Fitting an antibody to an acidic site on an AsnC/Lrp protein

How does an antibody hold a surface where carboxylates crowd around hydrophobic side chains? Covering the oily groups is favorable, but stripping water from the charges beside them is costly. That is the problem posed by a largely helical site on our target, the transcription regulator AsnC/Lrp ligand binding domain-containing protein from Bacillales.

The target sequence is: MEDKKIISEYCTVFNLRDLNRGTTTFILIKTEHCQALVDFCEEAEEVTDLFRISGEFNYLIKVQTASVEELAEFQDSLVHIGPSKSHICLKNILENRVLL

The starting antibody Fv is: VH: QVQLVESGGGVVRPGRSLRLSCAASGFSIKNKKMNWVRQAPGKGLEWVAYIRSKGNEIYYRDSVKGRFTISRDDSKNTLYLQMNSLRTEDTAVYYCARNYFHIGEEPFKLAKKLVWGLGTTVTVSS VL: DIVMTQSPLSLSVTPGEPASISCRSSQSLLNKNGNNLLDWYLQKPGHSPQLLIYLASYRDSGVPDRFSGSGSGTEYTLKISRVEAEDVGVYYCMQHLQAQLTFGQGTKLEIK

The two are predicted to dock like this:
């Protein structure tokens, strides 16, 4: 009796700090090469999320890296895609809140 | 200086074991897909094994399944290949290689390439 | 496994003359996005392989424009418009449609 109710699937949520690969960075990108960015992010295992967004920039990437050097290499891999702004996450205050 | 340096090769008799190491410097192997590729003397390149960044997906060429084990230690920035029950046909230079991805210039497309180490020689002979 | 077949396996070329290498795959290398997942590598004597051409037709950074790639599906060609002495080595095609990579047998290029 799925009763339309509440649970459509189960997933396990781990404590990401124990499994985390270091630093989270949010990268805003403005690009005309949309499929190339999507293809890159599908292959790059550092990328946890890719969003199409509105405004000046049309994509937001959430990336996990273990070091500044790894972040720099990631950014270099995309240098030709278009203008970007990177914002390193300093503190995770609320994440994955479930609203029922 | 970005480098992959293999070690642990040598001369062994058939049926013995060797453990190869691949130490990375100038970059982190964390979040990288890693491979072993070998080249027998005077022969072509032959892929051996693959390990995904999380270690949760591993593939081997059929001729080494059950004998070789690929593993990684991201904290030591090192890839390993444990080679058991070695045969004369395993004689080769062994390269570690990482998958590298970037967006190329005009046209803007995903470029995938292997970044290769220096190689280490394994000789299996009686 | 995807079988990659190169021809010829050996070339001797006079400097300044063209060279052509063929590669055939046992199944199409075209992915869902319309890209041919076929790369060309050069292994110079005493060195690790180096990427020349990716996605069948695009030169990697720093590769001279005398190198060109073409082809689609199961048939691919690498051309060198004017062979130079530094082009000596073994050329490999490689498919990466699958995580289980496969290489052609290699084509050894020598100068006459």
């Amino acid at each position: 009796m799925e009763d339309k109710k509440i649970i459509s699937e189960y997933c396990t949520v781990f404590n990401l700090r124990d499994l985390n690969r270091g630093t989270t960075t949010f990268i805003l990108i403005k690009t005309e090469h949309c499929q190339a960015l999507v293809d890159f992010c599908e292959e790059a295992e550092e990328v946890t999320d890719l969003f199409r967004i509105s405004g000046e920039f049309n994509y937001l990437i959430k990336v996990q890296t273990a070091s500044v050097e790894e972040l720099a290499e990631f950014q270099d891999s995309l240098v030709h895609i278009g203008p970007s702004k990177s914002h390193i996450c300093l503190k995770n205050i609320l994440e994955n809140r479930v609203l029922l | 200086q970005v480098q992959l340096v293999e070690s642990g090769g040598g001369v062994v008799r058939p049926g013995r074991s060797l453990r190869l190491s691949c130490a990375a410097s100038g970059f982190s192997i964390k979040n990288k897909k890693m491979n072993w590729v070998r080249q027998a003397p005077g022969k072509g390149l032959e892929w051996v094994a693959y390990i995904r960044s999380k270690g949760n997906e591993i593939y081997y060429r059929d001729s080494v399944k059950g004998r070789f084990t690929i593993s990684r230690d991201d904290s030591k920035n090192t890839l390993y290949l444990q080679m058991n029950s070695l045969r004369t046909e395993d004689t080769a230079v062994y390269y570690c290689a990482r998958n590298y991805f970037h967006i190329g210039e005009e046209p803007f497309k995903l470029a995938k390439k292997l970044v290769w180490g220096l190689g280490t020689t394994v000789t299996v002979s009686s | 496994d995807i079988v990659m077949t190169q021809s010829p396996l050996s070339l001797s070329v006079t400097p300044g003359e063209p060279a052509s290498i063929s590669c055939r795959s046992s199944q199409s290398l075209l992915n869902k996005n319309g890209n041919n997942l076929l790369d060309w590598y050069l292994q110079k004597p005493g060195h690790s392989p180096q990427l020349l051409i990716y996605l069948a037709s695009y030169r990697d950074s720093g590769v001279p424009d005398r190198f060109s790639g073409s082809g689609s599906g199961t048939e691919y060609t690498l051309k060198i418009s004017r062979v130079e002495a530094e082009d000596v080595g073994v050329y490999y095609c490689m498919q990466h449609l699958q995580a289980q990579l496969t290489f052609g047998q290699g084509t050894k290029l020598e100068i006459k």

All structures here are predicted, and the binding outcomes are computed from them, not measured. Antibody residues carry H: or L: for the heavy or light chain and are numbered sequentially along each; target residues have no prefix. Each variant is compared with the template, the best design so far.

What is H:F108->I likely to do to binding? Likely enhance it. In CDR-H3, the phenylalanine lies against the target's loop histidines H33 and H80. Isoleucine keeps H33 and trades H80 for I81, so a compact aliphatic group may suit this corner better than a ring. Elsewhere, H:N31 meets E45, H:L110 leaves E43, and H:K30 comes near the similarly charged R21. This variant becomes the template.

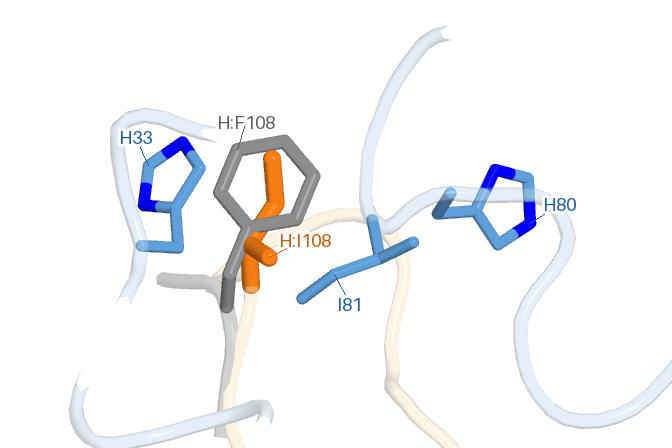
H:F108->I, with the old side chain in gray, the new one in orange, and target residues H33, H80 and I81 in blue. These views use one predicted model apiece and draw its polar contacts as dashes; the description keeps to bonds found in a majority of the models.

Weaker or stronger: the binder with H:R98->Y? Neither, by prediction. The arginine at the base of CDR-H3 forms a salt bridge with E73, whereas tyrosine finds no lasting partner. The bridge from H:K32 to E46 also goes, along with some packing, while L:N33 gains a hydrogen bond to Q35. The arginine seems dispensable, perhaps because H:K32 also pairs with E73. The template stays.

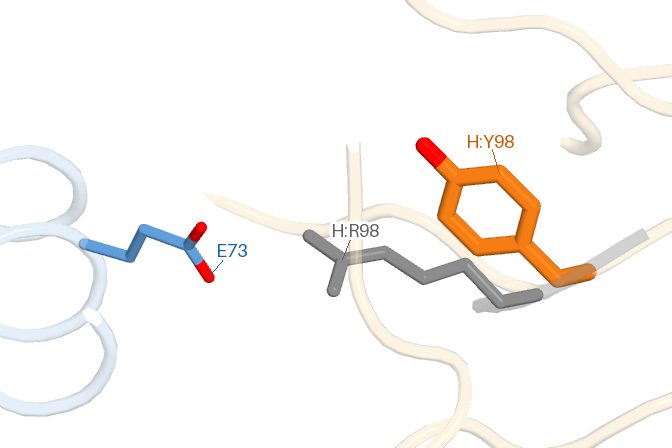
H:R98->Y beside target residue E73.

Is H:K30->R predicted to improve on the template? Yes, it is an improvement. The lysine in CDR-H1 sits near R21, positive against positive. Arginine instead rests on A66 and E70 and forms a salt bridge with the latter, while H:I103 picks up L78 and a few packing contacts elsewhere lapse. Since the charge is unchanged, the gain plausibly comes from the reach and shape of the guanidinium group. We carry this mutation forward.

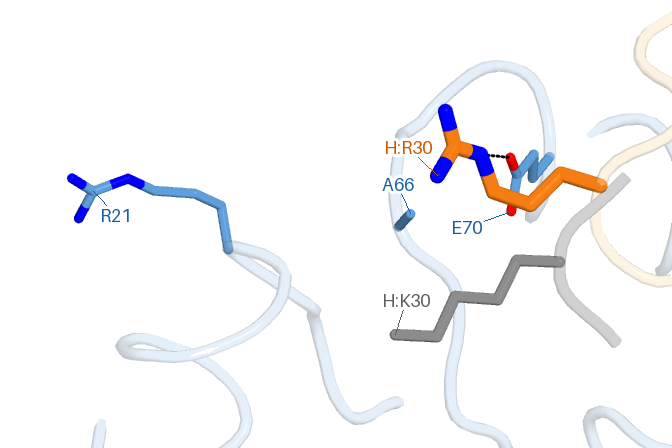
H:K30->R with target residues R21, A66 and E70.

What should we expect H:L110->Y to do to binding? Likely diminish it, and greatly. This CDR-H3 leucine lies against D39 and F40 on a target helix. Tyrosine keeps both and adds packing and a hydrogen bond with E43. Why might that hurt? The ring may crowd the helix, or cover a carboxylate at a cost that the hydrogen bond cannot repay. Leucine stays.

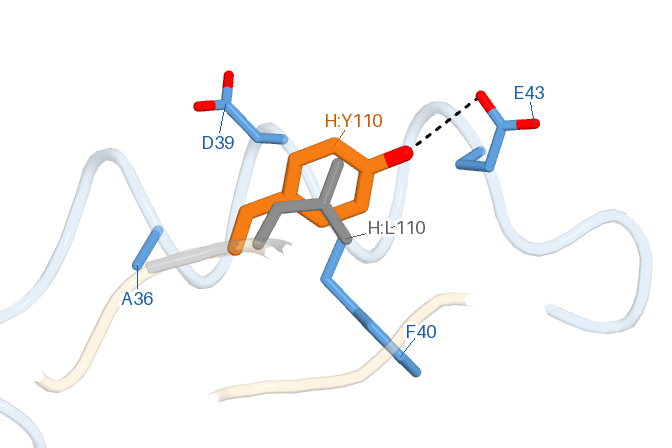
H:L110->Y with target residues A36, D39, F40 and E43.

Is predicted binding weaker or stronger with H:F101->W? Weaker. The CDR-H3 phenylalanine touches F40, E43 and A44. Tryptophan loses A44, and nearby H:I103 loses L78, which suggests that the larger ring disturbs how the loop sits. We keep phenylalanine.

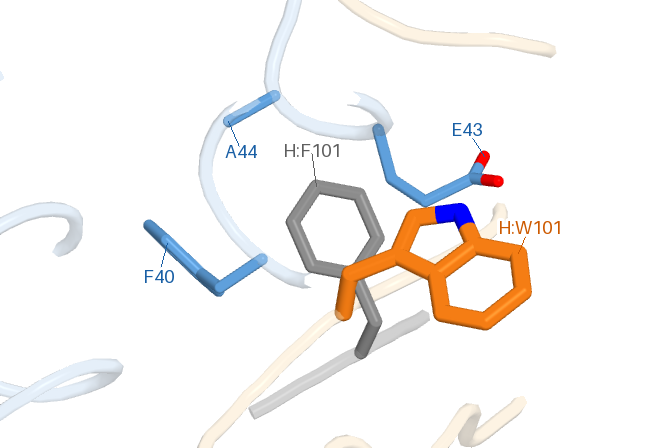
H:F101->W with target residues F40, E43 and A44.

Would you expect H:I108->G to improve on the template? The prediction is a step backward. Isoleucine rests against H33 in the current template, while glycine only grazes H33 and A36. H:P107 now meets H33, but H:I103 again loses L78. Together with the phenylalanine result, this suggests that the position wants moderate hydrophobic bulk, and glycine may also loosen the loop. Isoleucine remains.

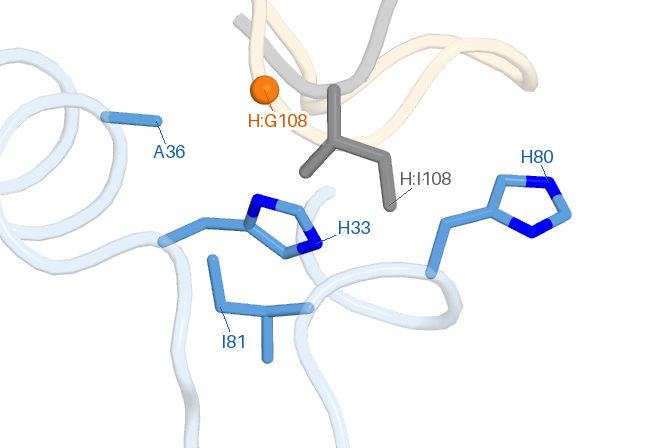
H:I108->G with target residues H33, A36, H80 and I81.

What is H:S53->H likely to do to binding? Likely nothing. The serine in CDR-H2 donates a hydrogen bond to E45, which histidine scarcely reaches. That bond appears to be worth little, perhaps because water can replace it and H:R52 already engages the same glutamate. The template is unchanged.

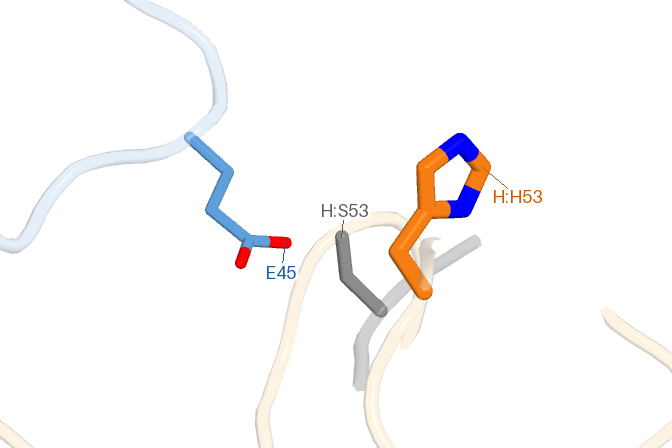
H:S53->H beside target residue E45.

Weaker or stronger: the antibody with H:S28->R? Neither, as modelled. This CDR-H1 serine only brushes E70, whereas arginine lies along it and forms a salt bridge. But recall that H:R30 already pairs with E70. A second positive partner may add too little to pay for immobilizing a long side chain, and we keep serine.

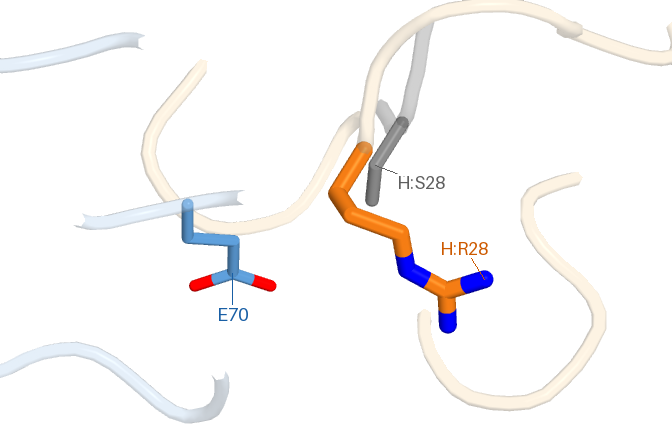
H:S28->R beside target residue E70.

Is H:I103->L computed to be an improvement? No, a step backward. From CDR-H3, isoleucine nestles among A36, F40, L78, H80 and I81, and its backbone hydrogen-bonds to the backbone of S77. Leucine keeps all of this except H80, which H:I108 now touches, and H:R30 slips off A66. As the two side chains are isomers, the likely lesson is that this hydrophobic patch is sensitive to where the chain branches. Isoleucine stays.

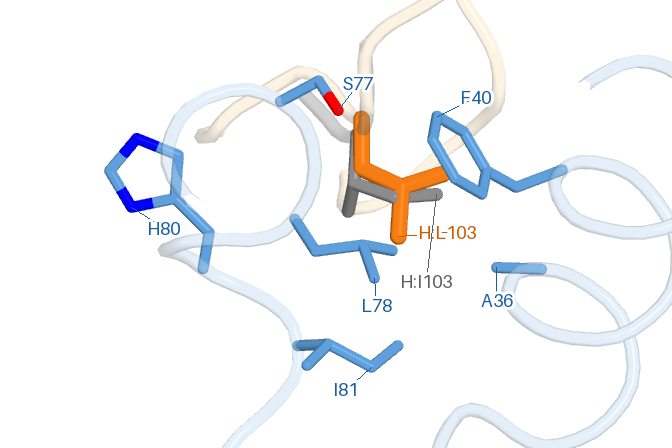
H:I103->L with target residues A36, F40, S77, L78, H80 and I81.

How is H:R52->Y likely to affect binding? Likely very little. The CDR-H2 arginine lies against E45 and forms a salt bridge with it. Tyrosine preserves the packing and hydrogen-bonds to the backbone of E43, while H:N31 loses touch with E46. One polar interaction may simply be standing in for another. The template stands.

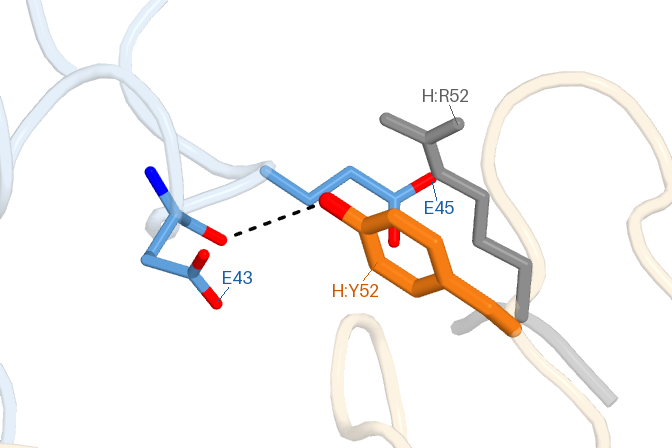
H:R52->Y with target residues E43 and E45.

Weaker or stronger: the binder with H:F101->S? Neither, the prediction says. Serine makes only glancing contact with F40, E43 and S77, where phenylalanine sits against F40, E43 and A44. The contacts do not explain why losing that packing is tolerated. Given the tryptophan result, excess bulk seems to matter more here than missing bulk. The template keeps phenylalanine.

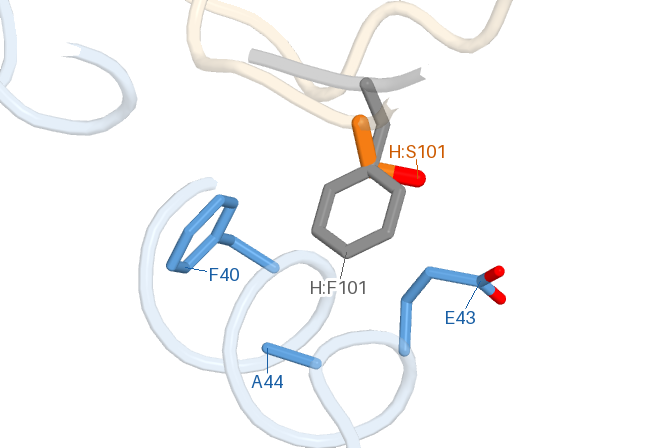
H:F101->S with target residues F40, E43 and A44.

Is the H:K109->W variant predicted to improve on the template? No, it is a large step backward. This CDR-H3 lysine hardly contacts A36, and with tryptophan the model gives no reliable placement, so we have no new contacts to read. Losing a positive charge near an acidic surface, or distorting the loop with a large ring, could be responsible, but both are conjecture. Lysine stays.

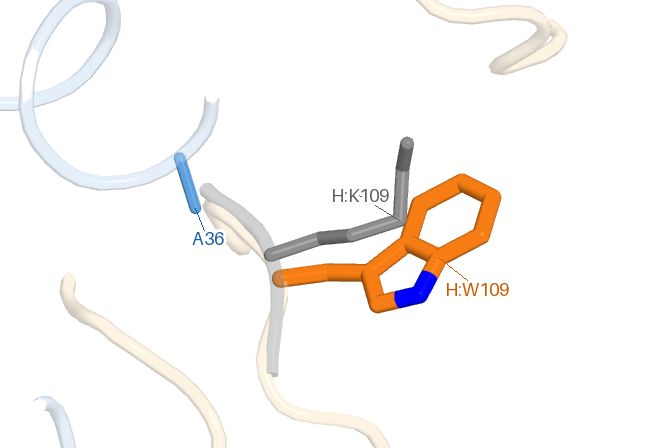
H:K109->W beside target residue A36.

What is H:L110->I likely to do to binding? Likely diminish it. Isoleucine retains leucine's contacts with D39 and F40 and adds E43, as tyrosine does. Both replacements touch more of the target and fare worse, so leucine's shape probably fits this helix better than either a ring or a branch next to the backbone. We keep leucine.

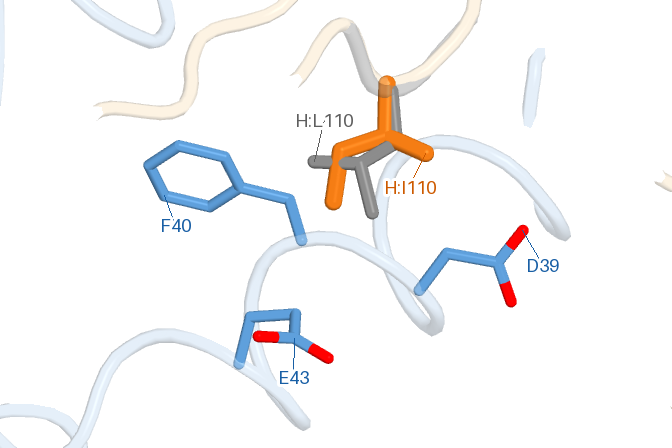
H:L110->I with target residues D39, F40 and E43.

Is modelled binding weaker or stronger with H:S53->R? Neither. In place of serine's hydrogen bond to E45, arginine leans on that residue and bonds to its backbone, without forming a salt bridge. Serine, histidine and arginine all fare alike, suggesting a permissive position. Serine remains.

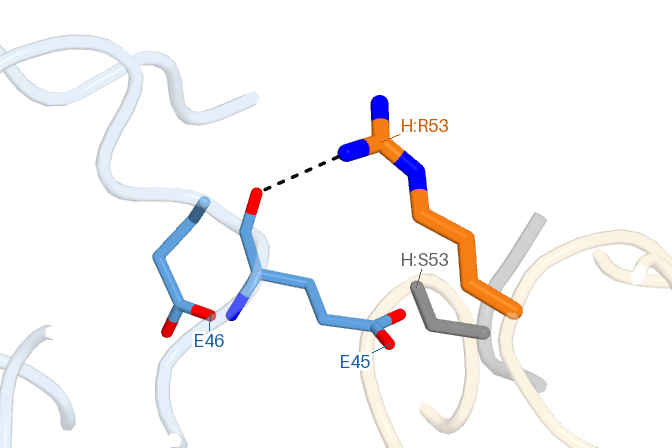
H:S53->R with target residues E45 and E46.

Should we expect H:E105->L to improve on the template? No, the two are predicted to be roughly equal. Glutamate and leucine both rest against H80 from CDR-H3, so the contact probably does not depend on charge. Even against this acidic target, removing a negative charge brings no evident benefit here, and the template is unchanged.

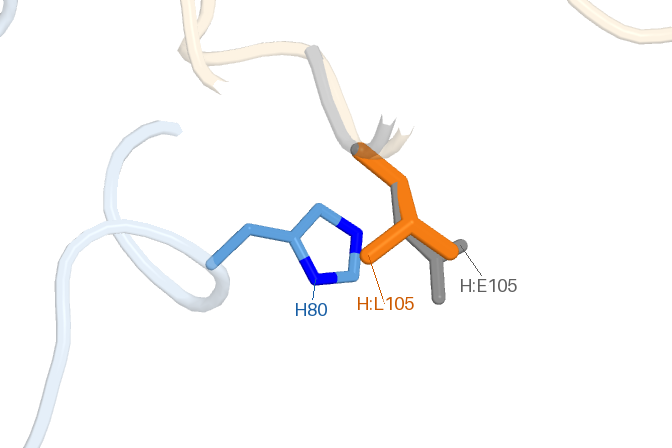
H:E105->L beside target residue H80.

What is H:G104->S likely to do to binding? Likely enhance it. Glycine and serine both merely skim H80, so the contacts do not account for the result. Serine allows fewer backbone conformations and might steady CDR-H3 next to H:I103. This variant becomes the template.

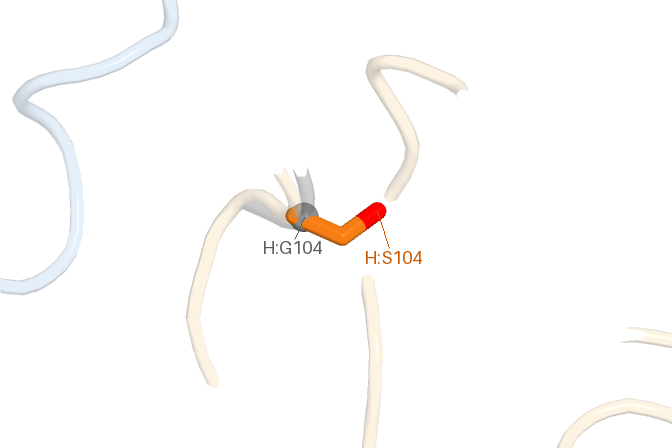
H:G104->S, with no target residue near enough to be drawn.

The best design overall therefore carries H:K30->R + H:G104->S + H:F108->I. It is predicted to bind far better than the starting antibody, with moderate confidence in the modelled interface.

Its sequence is: VH: QVQLVESGGGVVRPGRSLRLSCAASGFSIRNKKMNWVRQAPGKGLEWVAYIRSKGNEIYYRDSVKGRFTISRDDSKNTLYLQMNSLRTEDTAVYYCARNYFHISEEPIKLAKKLVWGLGTTVTVSS VL: DIVMTQSPLSLSVTPGEPASISCRSSQSLLNKNGNNLLDWYLQKPGHSPQLLIYLASYRDSGVPDRFSGSGSGTEYTLKISRVEAEDVGVYYCMQHLQAQLTFGQGTKLEIK

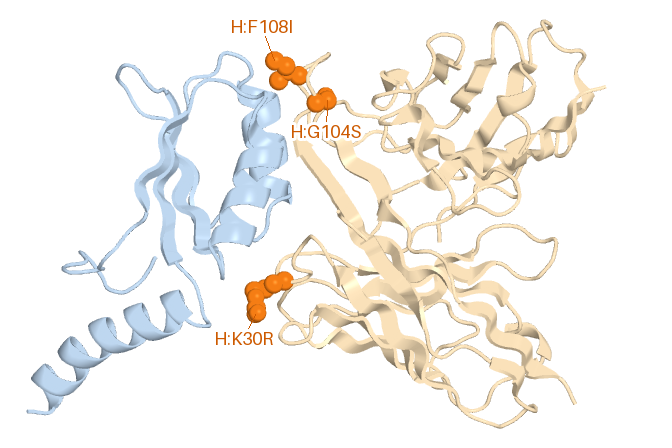
The whole final complex, with the target in pale blue, the antibody in pale orange, and the side chains that differ from the start as orange spheres.

So what does this target want from a binder? The predictions favor a CDR-H3 with well-fitted aliphatic side chains: isoleucine at H:103 among A36, F40, L78 and I81, isoleucine at H:108 against H33, and leucine at H:110 against D39 and F40. They also prefer serine to glycine at H:104 and lysine to tryptophan at H:109, though neither makes much contact.

Around that core, they favor arginine at H:30 to pair with E70. H:K32 meets E73, H:K33 and H:K112 meet E43, and L:N33 hydrogen-bonds to D39, although no variant tests these residues. Positions H:28, H:52, H:53, H:98 and H:105 tolerate the replacements tried, without gain. The predictions argue against tryptophan at H:101 or H:109, tyrosine at H:110, phenylalanine or glycine at H:108, and swapping leucine and isoleucine at H:103 or H:110. On this surface, they reward the fit of a side chain more reliably than an added contact.